Scientist: A tryptophan sits on a strand in the middle of this site on the Frankiaceae sporulation protein SsgA. How does a nanobody make use of it and its neighbors?

The target sequence is: MTIRHDCVAAELTVRLVQPGGPPLPLAARIRYEQDDPFAVTVDFHTGPDSMVTWTFARDLLRDGVDAPSGEGDVQVWPAKLGGGPVSLEVSSPSGHALFELPRQKVVAFLERTYAAVPLDTESRHFDVEAFLSTLTGLGPEG

The starting nanobody is: DVQLVESGGGLVQPGGSLRLSCAASESLFRGKVMAWYRQGPGEQRELVAVISGMGVTEYADSVKGRFTISRDNAKNMVYLLMSNLRPEDTAVYYCNRSPKAPWGQGTQVTVSS

Predicted complex (target, then binder):
């Protein structure tokens, strides 16, 4: 087990919105790692040994708290105009899923991530040379 | 590169109805949250109605019970059915996926007194 020193995480109870049925509560964990400073990740616990993970832009989540925001397969918007839960709709080849995330937890999580890595400072935390070394096997050399 | 065309606006009497349409390219439409906005004379643009890719809807309080947003996924269309129109509904109406995305030209709705 490896624990990162620069990790922001929060436990959430989310609601999976289902056609023709009551919303399904699921445990989820949202996390932010300073060495991947542009992204947030949500782990949705779909069963005792079952988890689905989605990674997307931190600023997409931030923007989606108050207005529709989206890029690619991830759409975020306020489920109620004026302060309800944060809606997260994800798409895959197998279909769509719509989750409602508790607004207060999402906002608090984002505040913690921006306290750790402020807006417009993200590039200072992303180690381009370490990343490239992982892809190419070449270390940095001057 | 946006193929987002609003239509269906016009001049209508108070209490009347109009149906606005938004034609989008499949790439802009499929799986996207879509919304209607409006901008009245001298006002800032405001969010009026939202519809998710799965058809979940939400409305601004000023239009609840009078406006209905809907979508036709087969035709890549979003609609706004406006009923019981009032002079304060006079505005240019826009559809869009997000306020940061490029805007179309909009469609003018004028409710005459």
């Amino acid at each position: 087990m490896t624990i990162r020193h620069d990790c922001v995480a929060a436990e959430l109870t989310v609601r999976l919105v289902q056609p023709g049925g009551p919303p399904l509560p699921l445990a989820a964990r949202i996390r932010y790692e300073q060495d991947d400073p542009f992204a947030v990740t949500v782990d949705f616990h779909t069963g005792p040994d079952s988890m689905v993970t989605w990674t997307f832009a931190r600023d997409l989540l931030r923007d989606g708290v108050d207005a529709p925001s989206g890029e690619g397969d991830v759409q975020v918007w306020p489920a109620k105009l004026g302060g309800g839960p944060v809606s997260l709709e994800v798409s895959s080849p197998s279909g769509h899923a719509l989750f409602e995330l508790p607004r207060q937890k999402v906002v608090a999580f984002l505040e913690r991530t921006y306290a750790a890595v402020p807006l417009d400072t993200e590039s200072r935390h992303f180690d381009v040379e370490a990343f490239l070394s992982t892809l190419t096997g070449l270390g940095p050399e001057g | 590169d946006v193929q987002l065309v609003e239509s269906g606006g016009g001049l209508v009497q108070p209490g009347g109805s109009l149906r606005l349409s938004c034609a989008a390219s499949e790439s802009l439409f499929r799986g996207k949250v879509m919304a209607w906005y409006r901008q009245g004379p001298g006002e800032q643009r405001e969010l009026v109605a939202v519809i998710s890719g799965m058809g979940v809807t939400e409305y601004a309080d000023s239009v609840k019970g009078r406006f209905t947003i809907s979508r036709d996924n087969a035709k890549n269309m979003v609609y706004l059915l406006m009923s019981n129109l009032r002079p304060e509904d006079t505005a240019v109406y826009y559809c869009n996926r997000s306020p940061k995305a490029p805007w179309g030209q909009g469609t003018q709705v004028t409710v005459s007194s």

Colleague: All structures and binding effects here are computed predictions, not laboratory measurements. Numbering each chain sequentially, without an antibody scheme, that tryptophan is Trp77, and the binder's Val33, Val50 and Ser52 rest against it. Each mutant is built on, and compared with, the best design so far, the incumbent.

Scientist: What happens with Ser52 to Leu, in CDR2?

Colleague: Predicted binding is weaker. Serine lies against the target's Trp77, while the leucine mutant has no reliable pose. The larger side chain may lack room.

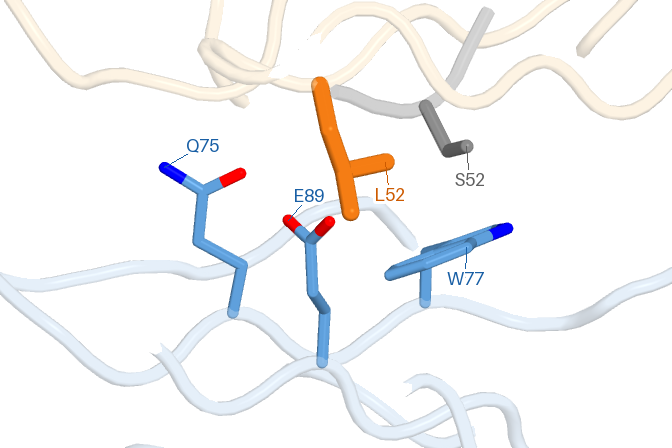
Ser52 to Leu near Gln75, Trp77 and Glu89, with the old side chain gray, the new orange and target residues blue. Here and below, any dashes link polar atoms that lie close in one sampled model; some don't hold up in repeat predictions, and the text doesn't count them.

Scientist: And Val50 to Ile, in the same loop?

Colleague: The modelled interface improves, making this the incumbent. Isoleucine keeps the contact with the target's Trp77 and also reaches Pro68, Pro78 and Leu81. Its extra carbon probably fills out this nonpolar patch.

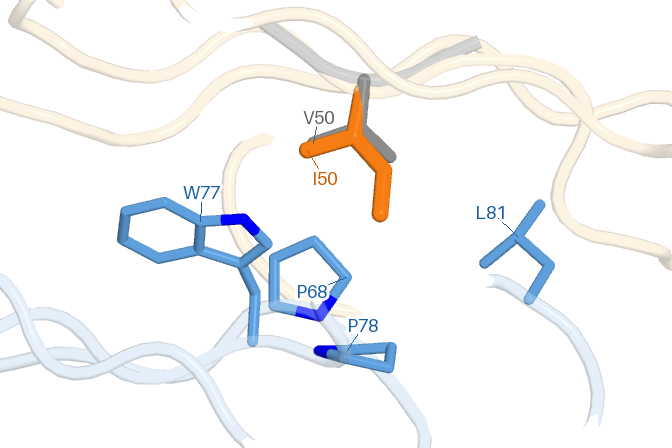
Val50 to Ile beside Pro68, Trp77, Pro78 and Leu81.

Scientist: What about Glu58 to Thr, further along CDR2?

Colleague: Predicted affinity increases greatly, and the edit stays. Glutamate leans on the target's Ala79 and Lys80. Threonine does too, but adds Leu81 and a hydrogen bond to Ala79's backbone. A short side chain offering both hydroxyl and methyl seems to suit this loop.

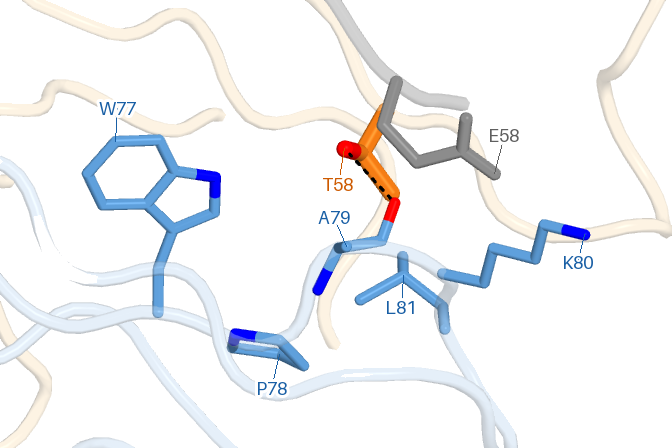
Glu58 to Thr beside Ala79, Lys80 and Leu81.

Scientist: Suppose Tyr59 to Trp in CDR2 joins Ser98 to Arg in CDR3?

Colleague: The calculation strongly disfavors the pair. Either aromatic only grazes the target's Leu81. Where serine skims Pro68, arginine meets Ser69, hydrogen-bonds to Gly70's backbone and forms a salt bridge with Glu71. However, the binder's Val33 loses its backbone bond to Gln75, and its Lys100 stops packing against Asp63, so the gains may come at their neighbors' expense.

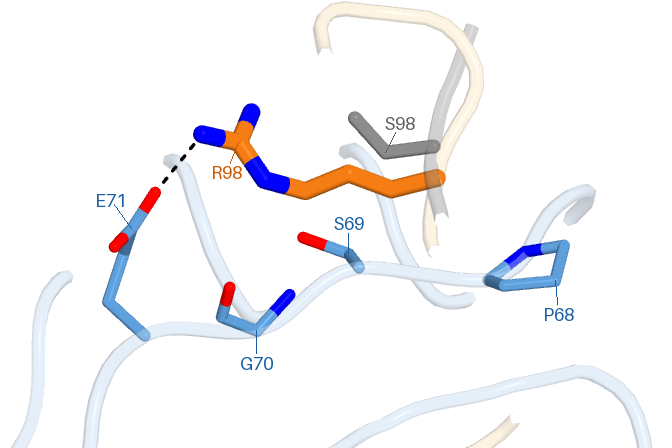
Ser98 to Arg near Pro68, Ser69, Gly70 and Glu71.

Scientist: How about Gly53 to Lys in CDR2, with Lys100 to Arg in CDR3?

Colleague: The modelled interface deteriorates. Glycine hardly meets the target's Glu89, whereas lysine presses against it and hydrogen-bonds to Ser91. Arginine preserves the salt bridge to Asp63 and the nearby like charge of Arg62. These contacts do not explain the decline.

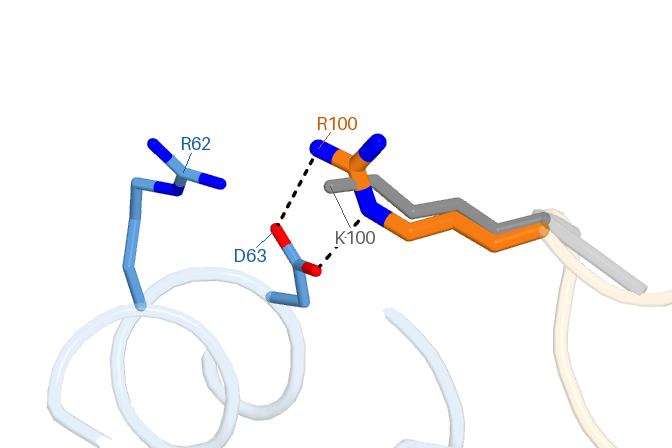
Lys100 to Arg beside Arg62 and Asp63.

Scientist: Take Lys32 to Tyr in CDR1, Thr58 to Tyr and Lys100 to His.

Colleague: Predicted binding is much weaker, with no dependable pose. Lys32 only brushes the target's Gly72 and Gln75, but the other edits remove the hydroxyl bonded to Ala79 and the firm positive charge paired with Asp63. Any of the three could contribute.

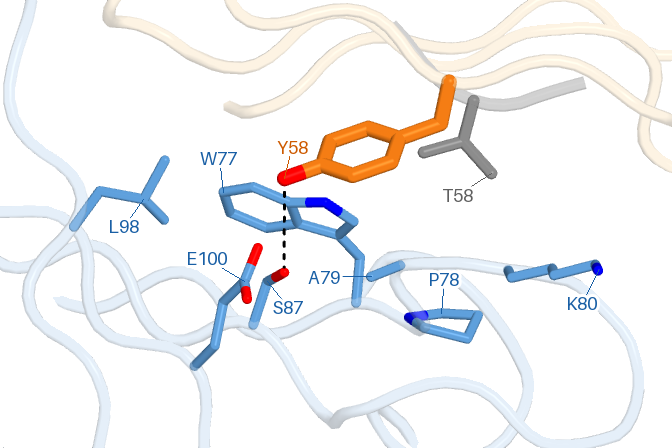
Thr58 to Tyr near Trp77, Pro78, Ala79 and Lys80.

Scientist: And Met54 to Leu alone, in CDR2?

Colleague: Predicted affinity is essentially unchanged, so methionine stays. Leucine retains the target's Glu89 and His96 but misses Leu98, apparently at little cost.

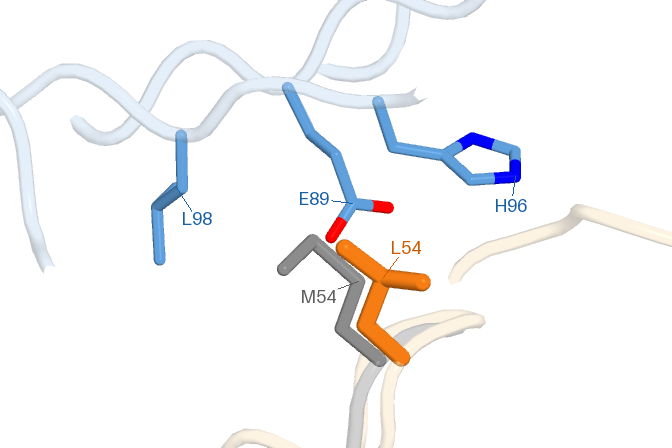
Met54 to Leu beside Glu89, His96 and Leu98.

Scientist: What of Ala35 to Val in CDR1, Ile50 to Leu and Ser52 to Val?

Colleague: This mutant is heavily disfavored by the calculation, and its placement is uncertain. In the incumbent, Ala35 skims the target's Pro68, while Ile50 and Ser52 contact Trp77. Added bulk and shifted branching may crowd that surface.

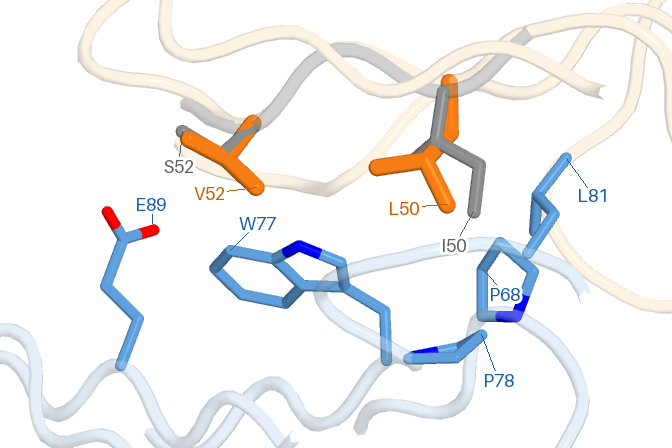
Ile50 to Leu and Ser52 to Val near Pro68, Trp77, Pro78 and Leu81.

Scientist: Consider Val33 to Arg in CDR1, with Ser98 to Thr and Ala101 to Ser in CDR3.

Colleague: Predicted binding is stronger, and all three carry forward. Arginine keeps valine's contacts with the target's Pro68, Gln75 and Trp77, adding hydrogen bonds to the backbones of Ser69, Gly70 and Val76. Its long stem can pack while its tip donates bonds. Thr98 settles against Pro68 and Ser69, and Ser101 hydrogen-bonds to Glu71, where alanine has no steady contact.

Elsewhere, the binder's Arg97 gains a salt bridge to Glu71 and its Met54 reaches Pro19 and Ala97, although its Ile50 leaves Pro68 and Pro78. The credit belongs to the combination.

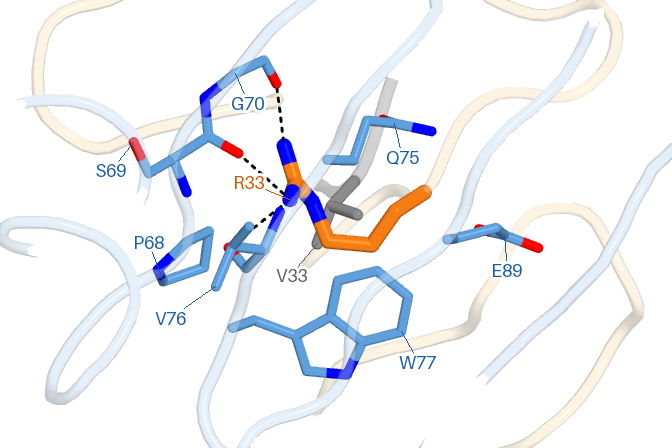
Val33 to Arg among Pro68, Ser69, Gly70, Gln75, Val76 and Trp77.

Scientist: What follows from Gly31 to Tyr in CDR1, Arg33 to Ser and Ser101 to Lys?

Colleague: Predicted affinity decreases sharply, and no trustworthy pose emerges. Serine is probably too short for arginine's bonds to the target backbone. The mutant also replaces the hydroxyl bonded to Glu71 and puts a ring where glycine grazes Gln75 and His96, so the cause is unresolved.

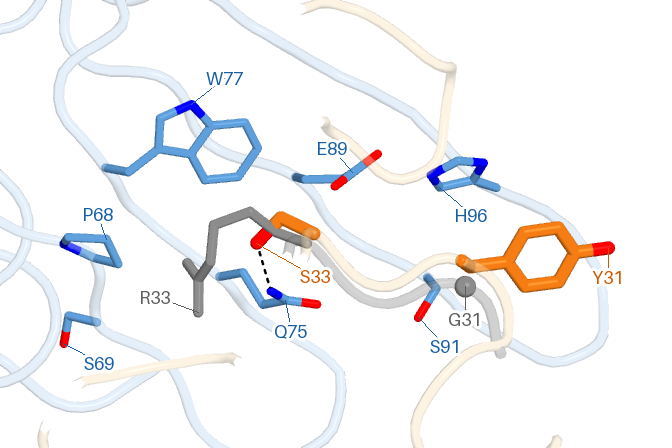
Arg33 to Ser and Gly31 to Tyr near Pro68, Gln75, Trp77 and His96.

Scientist: And Met54 to Trp with Thr98 to Tyr?

Colleague: The modelled interface deteriorates badly, leaving no clear pose. Methionine fits against the target's Pro19, His96, Ala97 and Leu98, and threonine against Pro68 and Ser69. Either spot may be too tight for a large ring.

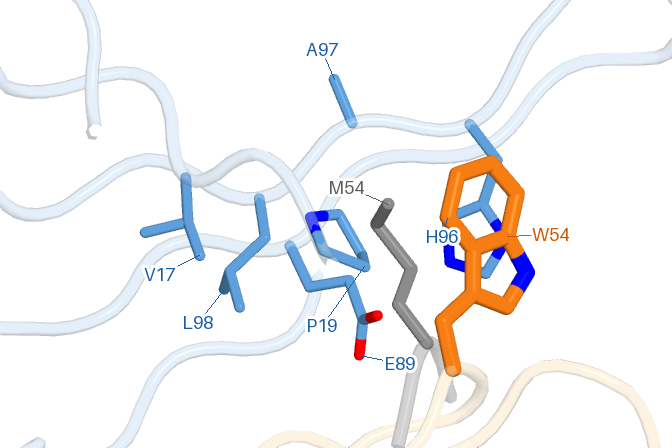
Met54 to Trp near Pro19, Glu89, His96, Ala97 and Leu98.

Scientist: What about Phe29 to Leu and Gly31 to Ile, both in CDR1?

Colleague: The calculation favors this mutant, which becomes the incumbent. Neither residue at 29 touches the target steadily. Ile31 replaces glycine's glancing contacts with a hydrogen bond from its own backbone to the target's Gln75. The binder's Lys32 gains a bond to Ser91, and its Arg97 packs against Glu71. The benefit may come from reshaping the loop.

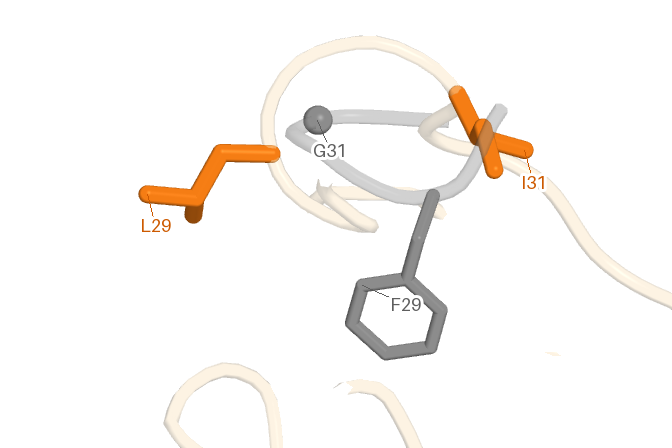
Gly31 to Ile and Phe29 to Leu, with no target residue close enough to draw.

Scientist: And Ser52 to Ala?

Colleague: Predicted binding is about the same, and serine remains. Both lie against the target's Trp77, suggesting that small size matters more than the hydroxyl.

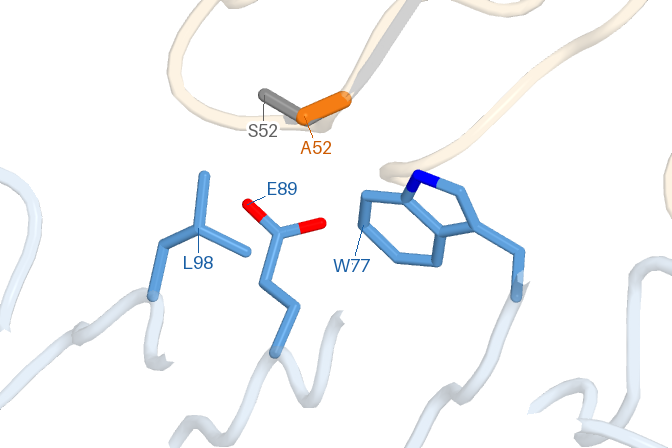
Ser52 to Ala near Trp77, Glu89 and Leu98.

Scientist: How do Met54 to His, Thr58 to Glu and Ser101 to Tyr fare?

Colleague: Predicted affinity drops steeply. Histidine adds hydrogen bonds to the target's Glu89 and His96 but misses Pro19. Glu58 merely touches Ala79, and Tyr101 leans on Glu71 without serine's bond. The binder's Lys32 loses its bond to Ser91, and its Arg97 loses the salt bridge. Undoing the earlier gain at 58 plausibly contributes.

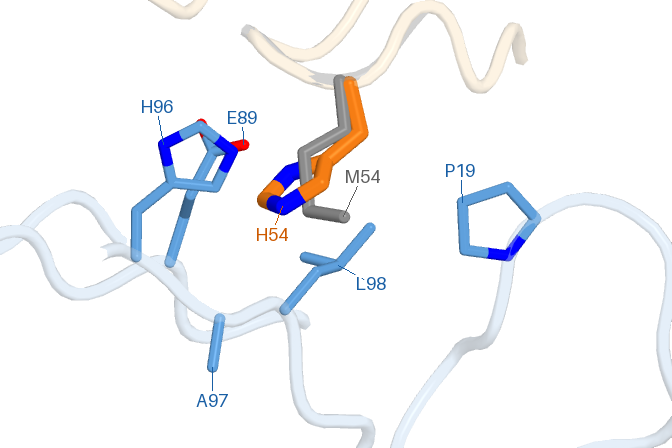
Met54 to His near Pro19, Glu89, His96, Ala97 and Leu98.

Scientist: What about Ser52 to Thr, with Pro99 to Ser in CDR3?

Colleague: Much weaker binding is predicted. Threonine still meets the target's Trp77, but Ser99 hardly reaches Pro68, where proline packs. The backbones of the binder's Gly53 and Met54 lose their bonds to Glu89, and its Lys32 lets go of Ser91. Branching at 52 may displace CDR2, or losing proline may loosen CDR3.

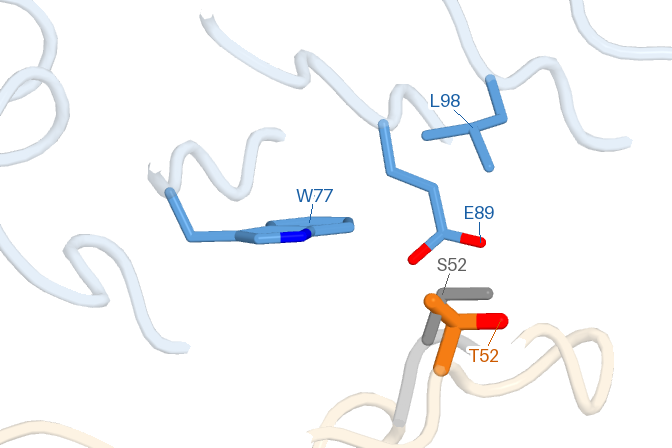
Ser52 to Thr near Trp77, Glu89 and Leu98.

Scientist: And Leu29 to Phe, Arg33 to Ile and Thr58 to Asp?

Colleague: The modelled interface deteriorates greatly. Position 29 still has no steady contact. Ile33 touches the target's Pro68 and Trp77 but lacks arginine's hydrogen bonds. Asp58 bonds to Lys80's backbone instead of Ala79's and leaves Leu81, while the binder's Ile31 loses its bond to Gln75. Minor packing gains elsewhere apparently cannot compensate.

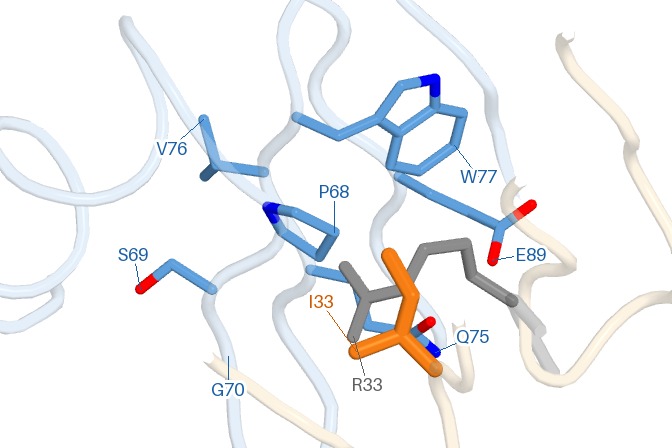
Arg33 to Ile among Pro68, Ser69, Gly70, Gln75, Val76 and Trp77.

Scientist: Which design comes out best?

Colleague: The one carrying Phe29 to Leu, Gly31 to Ile, Val33 to Arg, Val50 to Ile, Glu58 to Thr, Ser98 to Thr and Ala101 to Ser. Its interface is confidently modelled, and predicted binding is far stronger than at the start.

Its sequence is: DVQLVESGGGLVQPGGSLRLSCAASESLLRIKRMAWYRQGPGEQRELVAIISGMGVTTYADSVKGRFTISRDNAKNMVYLLMSNLRPEDTAVYYCNRTPKSPWGQGTQVTVSS

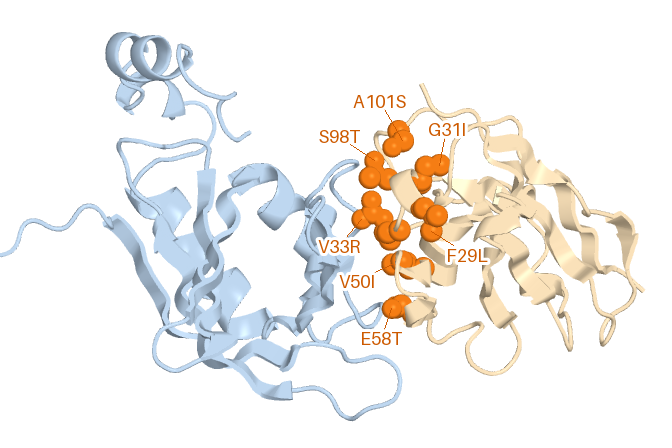
The final complex, with the target pale blue, the binder pale orange and side chains differing from the start as orange spheres.

Scientist: So what does this target want from a binder?

Colleague: The predictions favor surrounding its Trp77 with isoleucine at binder position 50, serine or alanine at 52, and an arginine at 33 that also bonds to the target backbone. Thr58 against the target's Ala79 to Leu81 gives the clearest single gain. Methionine, or probably leucine, suits 54, with the binder backbone there and at 53 bonded to the target's Glu89.

In CDR3, the favored design sets Thr98 and Pro99 against the target's Pro68, Arg97 and Ser101 toward its Glu71, and Lys100 toward its Asp63. In CDR1, Ile31 and Lys32 bond to the target's Gln75 and Ser91.

The calculations argue against bulk at 52 and glutamate at 58. Less certainly, since these edits come in combinations, they discourage rings at 54, 58 or 98 and short replacements for Arg33. New contacts alone do not ensure a predicted gain, especially when existing hydrogen bonds are lost.